Biochemist: The target is a ParB/Sulfiredoxin domain-containing protein, possibly a single domain of it: MGKTYSVDALLDLTRNTPVVDFDLKRVTWMIDDDYDVKRMRAADISVPIIVTQLPTGEWVTLDGYHRVIKAAWQEKRKTIPAKIVTPQMLKTL

The starting design is an 86-residue minibinder: MTEEEKRKIAREAFKEVAKANKQDFVFNNPIMERIIKSVIELGKGAKNKEEFRKVAIEAAQEFLVVVIFIFRNKDRDSYEYKSKNN

Modelled complex:
């Protein structure tokens, strides 16, 4: 049976995870030039993104892709509120 | 072993792990290529094809959930989706 990894499960997993100011430069490498502009404009950059760090040191955005684009490119922010999770936490899903 | 051979092995490892876990996601995109590059770095000490394949399978198993959420993230943000469904 294929396991469904829902965004709601990710939000529940991180319910009590502290919010930190996160350096947007760490995750802008993920942005494609063909992103959905309407979703980006609608994004609320005050809502914490969810990120994790790969064993090789790369940071990845698990939730908040359009918030990252808006904050970094449209609003020219250096940081965004974020919850940091570990790959080990993700395995509990 | 060439870089292209390593990429092929790493992609096949992810496909194998995804199939074994009944996950169906697309591997032909720039984000997946960056993750494949990370797998190659993790396996840089491997001396042969068989040793590298073992590293690639282990990495795919550890990265599986992360990869699933990466692809899901590009489709929608959780906050925006919930707001539109209120």
């Amino acid at each position: 049976m294929g396991k469904t990894y829902s965004v709601d499960a990710l939000l529940d997993l991180t319910r009590n995870t502290p919010v930190v100011d996160f350096d947007l430069k760490r995750v802008t490498w993920m942005i494609d030039d063909d992103y959905d502009v309407k979703r980006m404009r609608a994004a609320d950059i005050s809502v914490p993104i969810i990120v994790t760090q790969l064993p090789t040191g790369e940071w990845v955005t698990l939730d908040g892709y359009h918030r990252v684009i808006k904050a970094a490119w449209q609003e020219k922010r250096k940081t965004i509120p974020a919850k940091i999770v570990t790959p080990q936490m993700l395995k509990t899903l | 072993m060439t870089e292209e051979e390593k990429r092929k092995i790493a992609r096949e490892a992810f496909k194998e792990v995804a199939k074994a876990n009944k996950q169906d996601f697309v591997f032909n995109n720039p984000i997946m290529e960056r993750i494949i590059k990370s797998v190659i770095e993790l396996g840089k000490g491997a001396k042969n094809k068989e040793e590298f394949r073992k590293v690639a399978i282990e990495a795919a198993q550890e990265f599986l959930v992360v990869v699933i959420f990466i692809f899901r993230n590009k489709d929608r943000d959780s906050y925006e989706y919930k707001s539109k469904n209120n």

Where do they meet?

Structural biologist: The binder's third helix lies across the target's Tyr5, Leu10, Met30, Val60 and Leu62. Its second helix meets Trp29 and Thr56, and its tail reaches the polar stretch from Asp63 to Arg67. All structures and binding verdicts here are computed, with no experiment behind them.

Biochemist: Each step alters the best binder so far, the parent. The binder's Lys82 rests on the target's Leu11. What's the verdict on K82M?

Structural biologist: No real change in predicted binding, so the parent stays. Met82 finds no steady partner, suggesting that contact matters little.

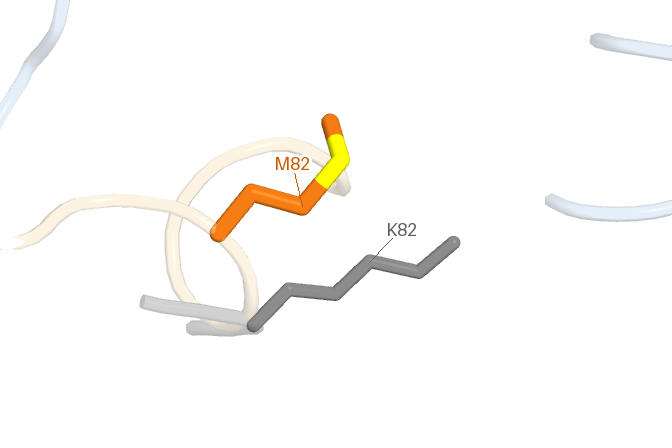
K82M, with the old binder overlaid on the new pose, the old side chain gray and the new orange; target residues, blue in close-ups, are too distant to appear. These views use one predicted model apiece and draw its polar contacts as dashes; the text goes by what most predictions agree on, which may be fewer bonds.

Biochemist: Is E41D/V65M/F69I/Y79F worth synthesizing? Glu41 touches the target's Thr56, Val65 its Tyr5, and Tyr79 its Asp44 and Val47. Phe69 nestles among its Tyr5, Ser6, Leu10, Leu62 and Leu93.

Structural biologist: No, it is predicted to bind worse, with no reliable pose. Isoleucine may fill Phe69's hydrophobic pocket poorly, but no replacement is isolated.

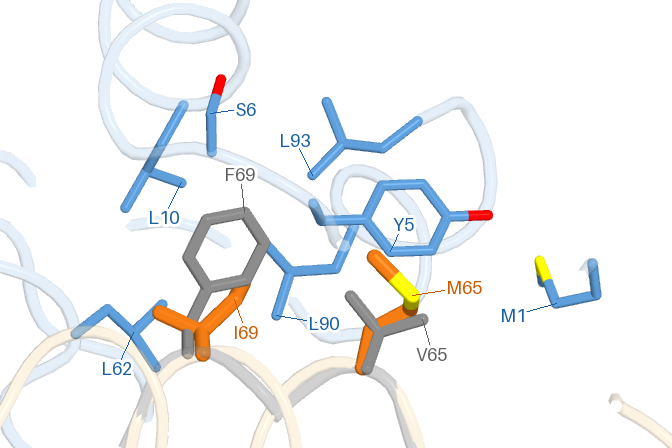
F69I and V65M near the target's Tyr5, Leu10, Leu62 and Leu93.

Biochemist: Would K22D/V66W/K74A/S78K make the complex more or less stable? Lys22 has no steady partner, and Val66 grazes the target's Thr52, Leu54, Val60, Leu62 and Leu90. Lys74 binds its Asp32 and Tyr65, while Ser78 touches its Val7 and hydrogen-bonds to Asp63.

Structural biologist: Less stable, by prediction, and the pose becomes uncertain. Tryptophan might overfill the space around position 66, or losing the polar contacts might hurt.

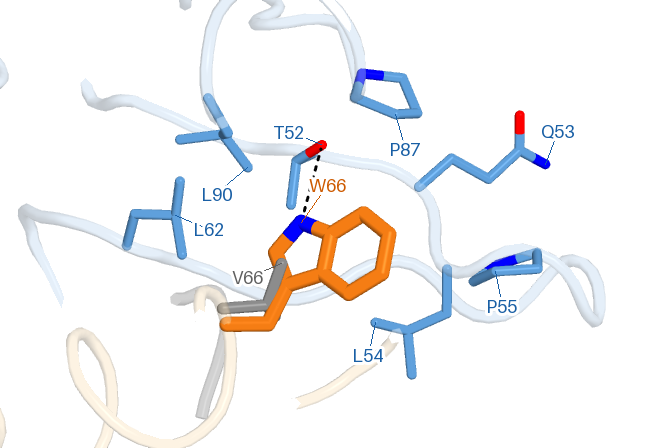
V66W near the target's Thr52, Leu54, Leu62 and Leu90.

Biochemist: Does F69E/D77A/S78L improve the binder? Besides Phe69's pocket and Ser78's bonds, this involves Asp77, which hydrogen-bonds to the target's backbone from Tyr65 to Arg67 and pairs with Arg67's charge.

Structural biologist: It appears not; predicted binding is far worse, with no trustworthy pose. Burying a charge among leucines while stripping hydrogen bonds is plausibly costly.

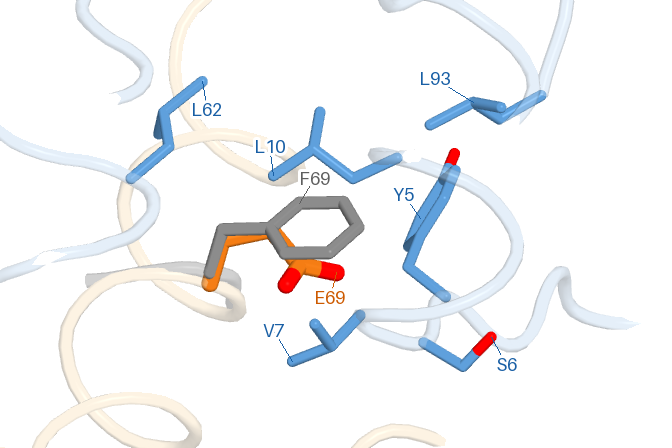
F69E near the target's Tyr5, Leu10, Leu62 and Leu93.

Biochemist: Leu42, in the second helix, has no steady partner. Does L42A make it bind better?

Structural biologist: No, predicted binding stays about the same. Ala42 is equally detached, though the binder's Ser78 now touches the target's Leu11.

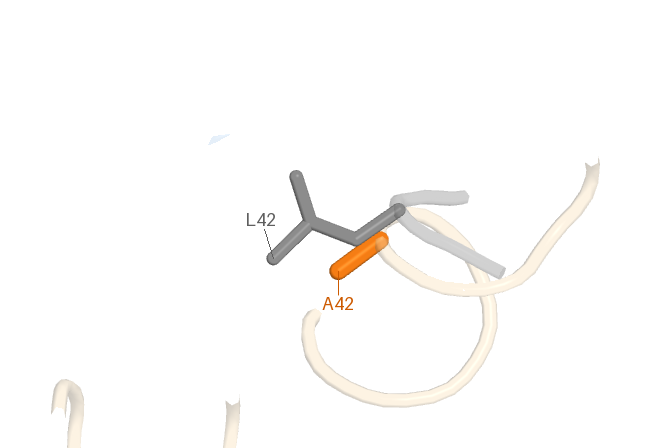
L42A, with the old binder overlaid on the new pose and no target residue near enough to draw.

Biochemist: Arg72 leans on the target's Val7. Should we expect improvement from R72H?

Structural biologist: No, expect no meaningful change. His72 loses the contact, but the binder's Asn73 takes it up while loosening from the target's Gly64 and Tyr65, perhaps an even trade.

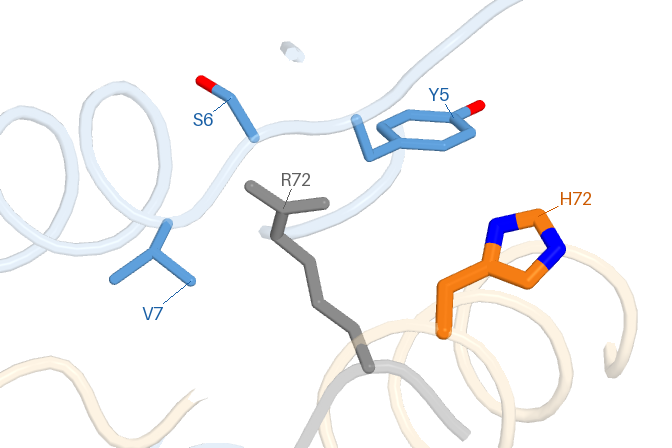
R72H near the target's Tyr5, Ser6 and Val7.

Biochemist: What's the verdict on K22G, at that unengaged loop lysine?

Structural biologist: Indifferent, as modelled. Gly22 makes no lasting contact either, and the starting design remains the parent.

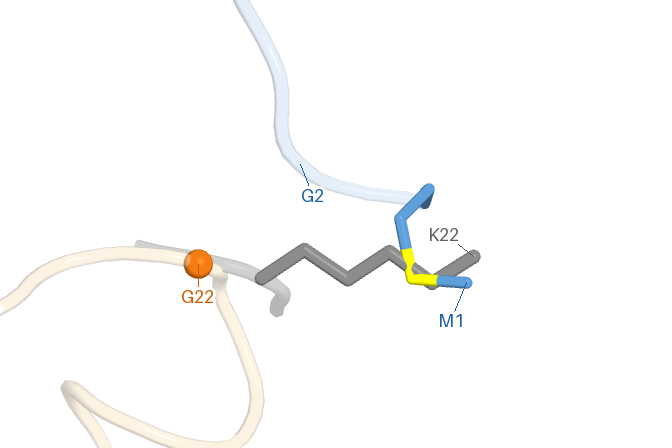
K22G near the target's Met1 and Gly2.

Biochemist: Is V66I worth making, where valine only grazes the target's mostly hydrophobic strands?

Structural biologist: Likely yes: predicted binding improves, and this becomes the parent. Ile66 packs against the target's Thr52, Leu54 and Leu90. One extra carbon probably closes a gap that tryptophan may have crowded.

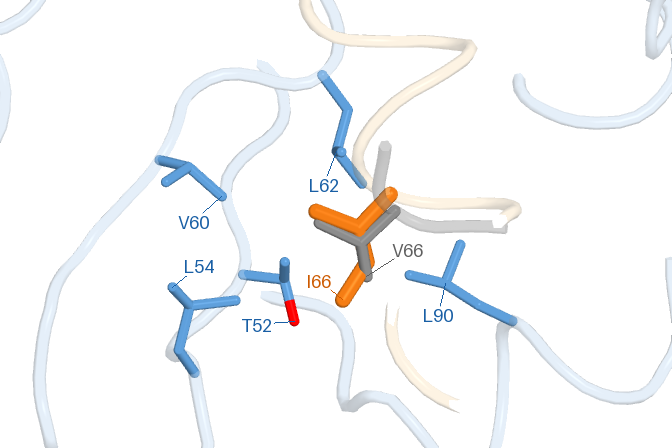
V66I among the target's Thr52, Leu54, Val60, Leu62 and Leu90.

Biochemist: How stable is the complex with S38D/L42A/K74F? Ser38 now hydrogen-bonds to the target's Thr56 and Glu58, Leu42 touches its Pro55 and Thr56, and Lys74 holds its Asp32 and Tyr65.

Structural biologist: Less stable in the prediction. Ala42 and Phe74 lose their contacts. Asp38 keeps the Thr56 bond but not the one to Glu58, whose like charge may repel it. Any of these could contribute.

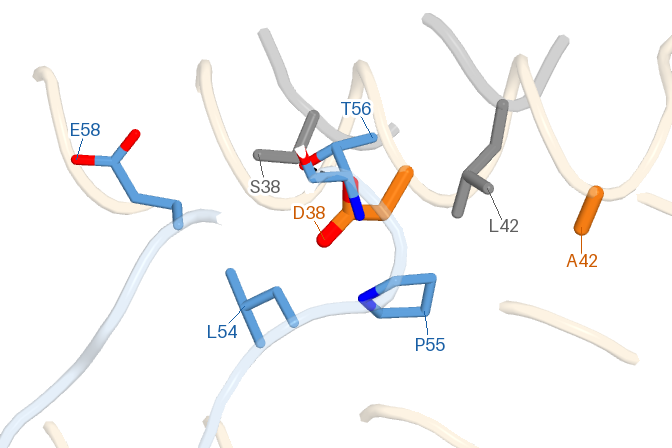
S38D and L42A near the target's Leu54, Pro55, Thr56 and Glu58.

Biochemist: Asn73 presses on the target's Leu62 and Asp63 and hydrogen-bonds to the backbone of Gly64 and Tyr65. Is N73S an improvement?

Structural biologist: It appears so, by a large predicted margin, making it the parent. Ser73 keeps both backbone bonds with less bulk, which probably lets the binder settle closer. The binder's Ile31 and Ile35 now reach the target's Met30 and Leu54, and Tyr79 bonds to its Asp44 backbone.

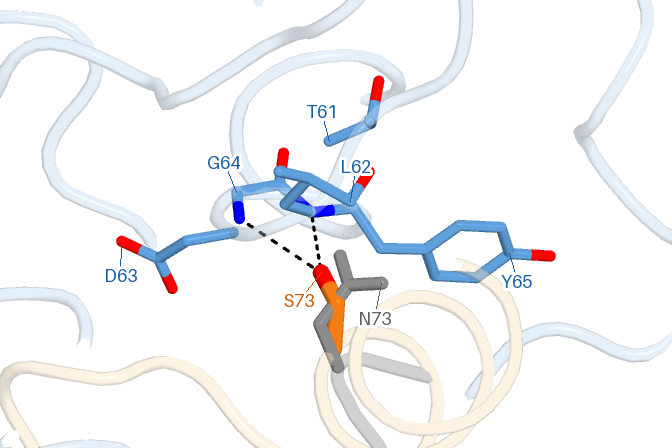
N73S beside the target's Leu62, Asp63, Gly64 and Tyr65.

Biochemist: Does R34H/F63V/Y79S bind better? Arg34 lies on the target's Trp29 and Glu58, Phe63 on its Pro55, and Tyr79 against its Asp44, Val47 and Arg67.

Structural biologist: No, modelled binding is about level. His34 keeps both partners and hydrogen-bonds to Glu58, while Val63 and Ser79 largely let go. The second helix gains packing on Pro55, perhaps compensating.

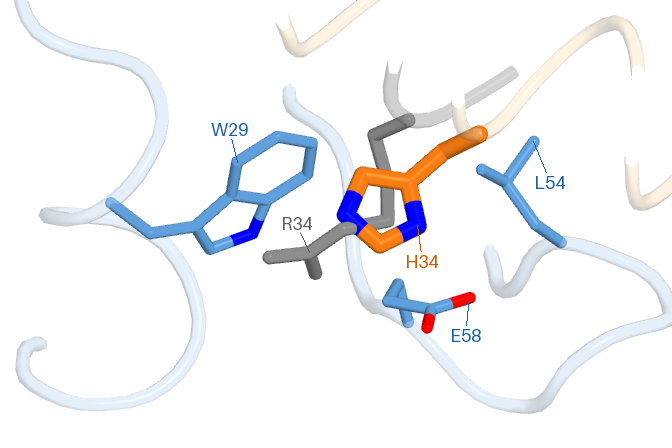
R34H near the target's Trp29, Leu54 and Glu58.

Biochemist: What should we expect from L42R/E62D/I66V/F69P? Leu42 touches the target's Thr56, Glu62 pairs with its Lys91, and Ile66 and Phe69 occupy their hydrophobic pockets.

Structural biologist: Expect a steep decline, with no dependable pose. This undoes the isoleucine gain and swaps the pocket's ring for a proline that may bend the helix, though blame can't be apportioned.

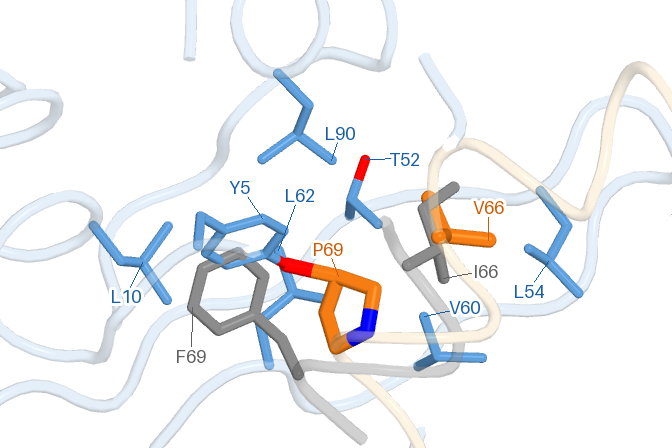
I66V and F69P near the target's Tyr5, Leu10, Leu54, Leu62 and Leu90.

Biochemist: Ser38 hydrogen-bonds to the target's Thr56 and Glu58. Your verdict on S38A?

Structural biologist: No real predicted change, so the N73S design stays the parent. Ala38 still touches Thr56, and the hydrogen bonds seem dispensable, perhaps because water serves as well.

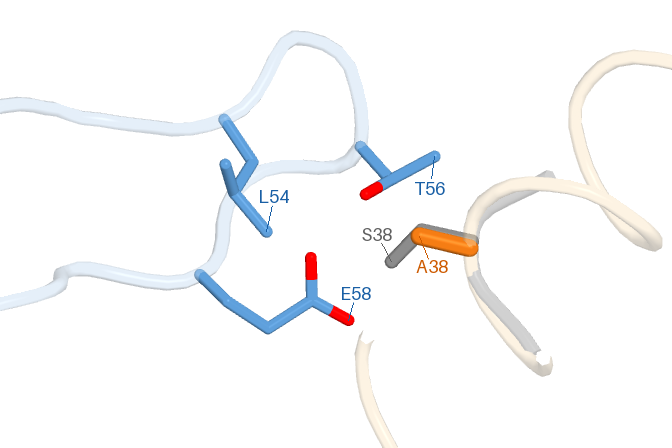
S38A near the target's Leu54, Thr56 and Glu58.

Biochemist: Is Q23Y/K37M/E41Y/N86Q worth synthesizing? Of these, only Glu41 steadily touches the target, at Thr56.

Structural biologist: Likely yes; predicted binding rises, and it becomes the parent. Tyr41 covers the target's Pro55 and Thr56, and the binder's Ser38 and Leu42 join it on Pro55. Tyr23 and Met37 merely brush the target, and Gln86 stays free. Rings pack well on proline, so Tyr41 is a plausible but unproven cause.

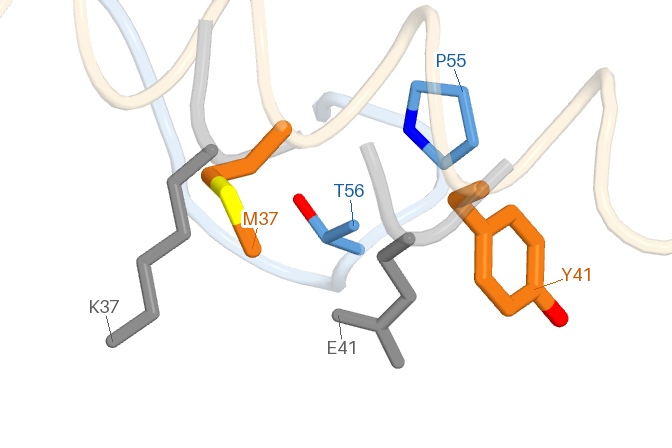
E41Y and K37M beside the target's Pro55 and Thr56.

Biochemist: Lys74 forms a salt bridge with the target's Asp32 and rests on its Tyr65. More or less stable with K74M?

Structural biologist: About equally stable, as computed. Met74 keeps the Tyr65 packing, which suggests a long, flexible chain suffices without the charge.

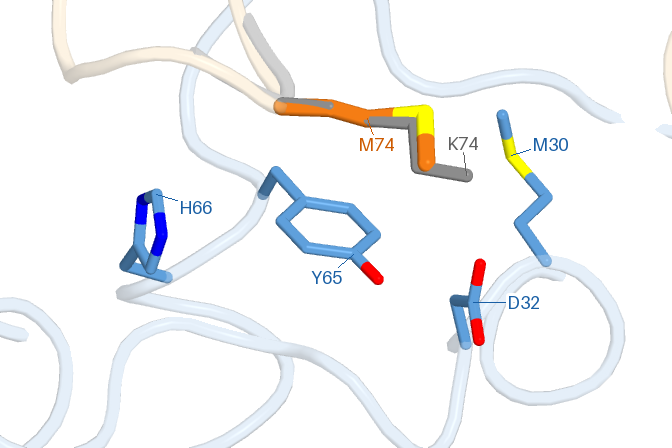
K74M near the target's Met30, Asp32, Tyr65 and His66.

Biochemist: Does N21S/R34H/I70V/K74Q improve things? Asn21 hydrogen-bonds to the target's Gly2 backbone, Arg34 touches its Trp29 and pairs with Glu58, Ile70 packs on its Met30 and Val60, and Lys74 is as before.

Structural biologist: It appears not; predicted binding worsens. Ser21 loses the backbone bond, and His34 and Gln74 lose salt bridges, though His34 hydrogen-bonds to Glu58. Val70 keeps its partners with less bulk. Small losses may be adding up.

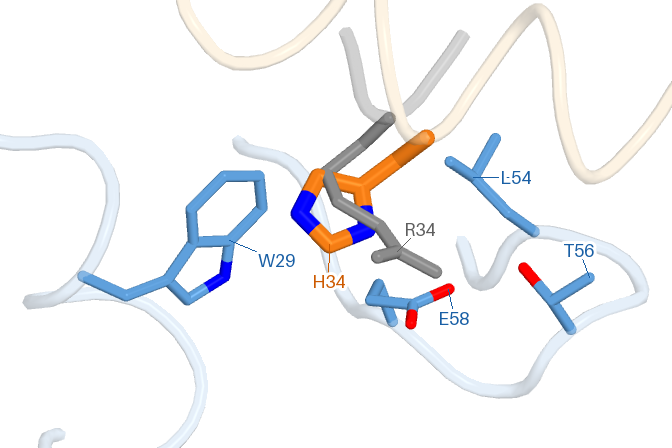
R34H near the target's Trp29, Thr56 and Glu58.

Biochemist: Pro30 skims the target's Trp29, while Arg34 and Lys74 pair with its Glu58 and Asp32. Does P30K/R34A/K74M bind better?

Structural biologist: No, it stays about the same in the model. Both salt bridges go, but Lys30 takes over Asp32 and bonds to the backbone of the target's Trp29 and Ile31, possibly offsetting them.

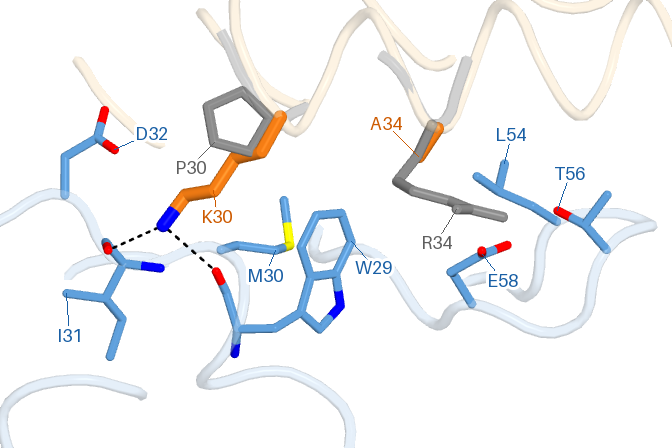
R34A and P30K near the target's Trp29, Met30, Asp32 and Glu58.

Biochemist: Should we expect improvement from S38A/F63L/R72K? Ser38 and Phe63 touch the target's Pro55, Ser38 bonds to its Thr56, and Arg72 contacts its Val7 and Tyr5 backbone.

Structural biologist: Yes, improvement is expected, and this becomes the parent. Ala38 and Leu63 stay on Pro55, while Lys72 only brushes Tyr5 and Val7. The contacts don't explain the gain, and S38A alone was neutral in an earlier parent.

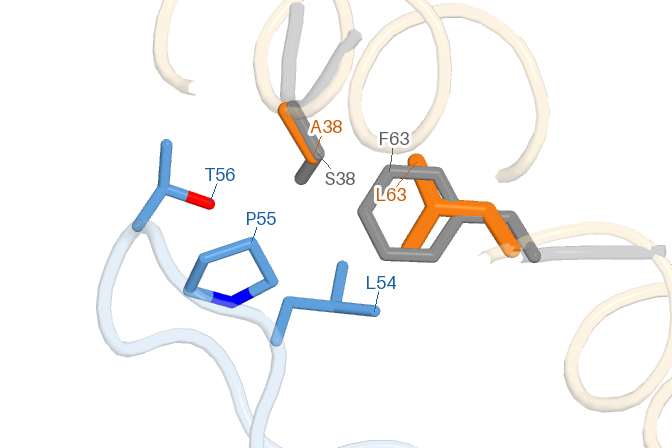
S38A and F63L near the target's Leu54, Pro55 and Thr56.

Biochemist: Val65, in the third helix, packs on the target's Tyr5. What's the verdict on V65P?

Structural biologist: Predicted binding is essentially unchanged, so the parent stands. Pro65 keeps that packing, and the binder's Tyr23 and Lys72 gain bonds to the target's Thr4 backbone, perhaps balancing some helix strain.

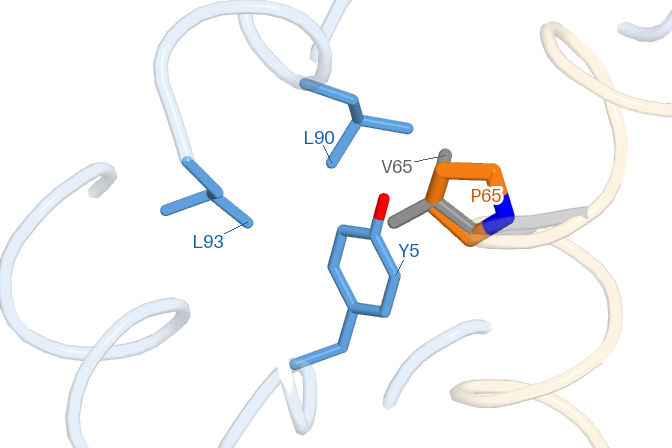
V65P near the target's Tyr5, Leu90 and Leu93.

Biochemist: Which design comes out best?

Structural biologist: The one carrying Q23Y/K37M/S38A/E41Y/F63L/V66I/R72K/N73S/N86Q. It has a confident modelled interface and far better predicted binding than the start: MTEEEKRKIAREAFKEVAKANKYDFVFNNPIMERIIMAVIYLGKGAKNKEEFRKVAIEAAQELLVIVIFIFKSKDRDSYEYKSKNQ

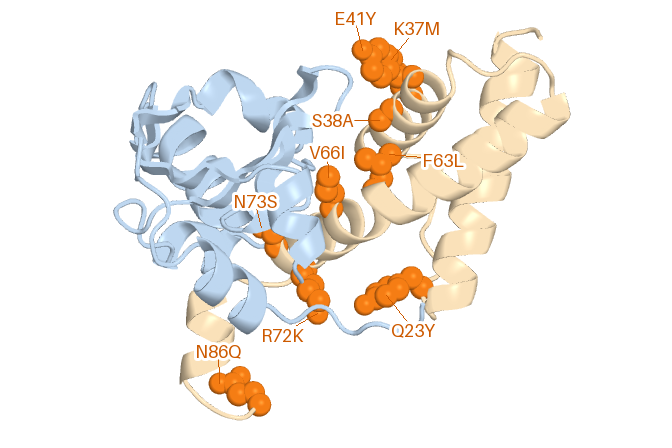
The final complex, with the target pale blue, the binder pale orange and side chains that differ from the start as orange spheres.

Biochemist: So what does this target want from a binder?

Structural biologist: The predictions favor a closely fitted third helix. The clearest gains come from isoleucine at binder position 66, against the target's Thr52, Leu54 and Leu90, and a small serine at 73, bonding to its Gly64 and Tyr65 backbone. They also favor keeping Phe69 in its leucine-lined pocket and Ile70 on the target's Met30 and Val60, with Asp77 facing its Arg67 and Ser78 its Asp63, though none of those is tested alone. Tyr41 and small or aliphatic neighbors seem to suit the target's Pro55.

The charges at binder positions 74 and 82 and the hydroxyl at 38 look optional. Avoid replacing Phe69, putting great bulk at 66, placing an acid at 38 or trimming several contacts at once, remembering that these warnings all come from combined replacements.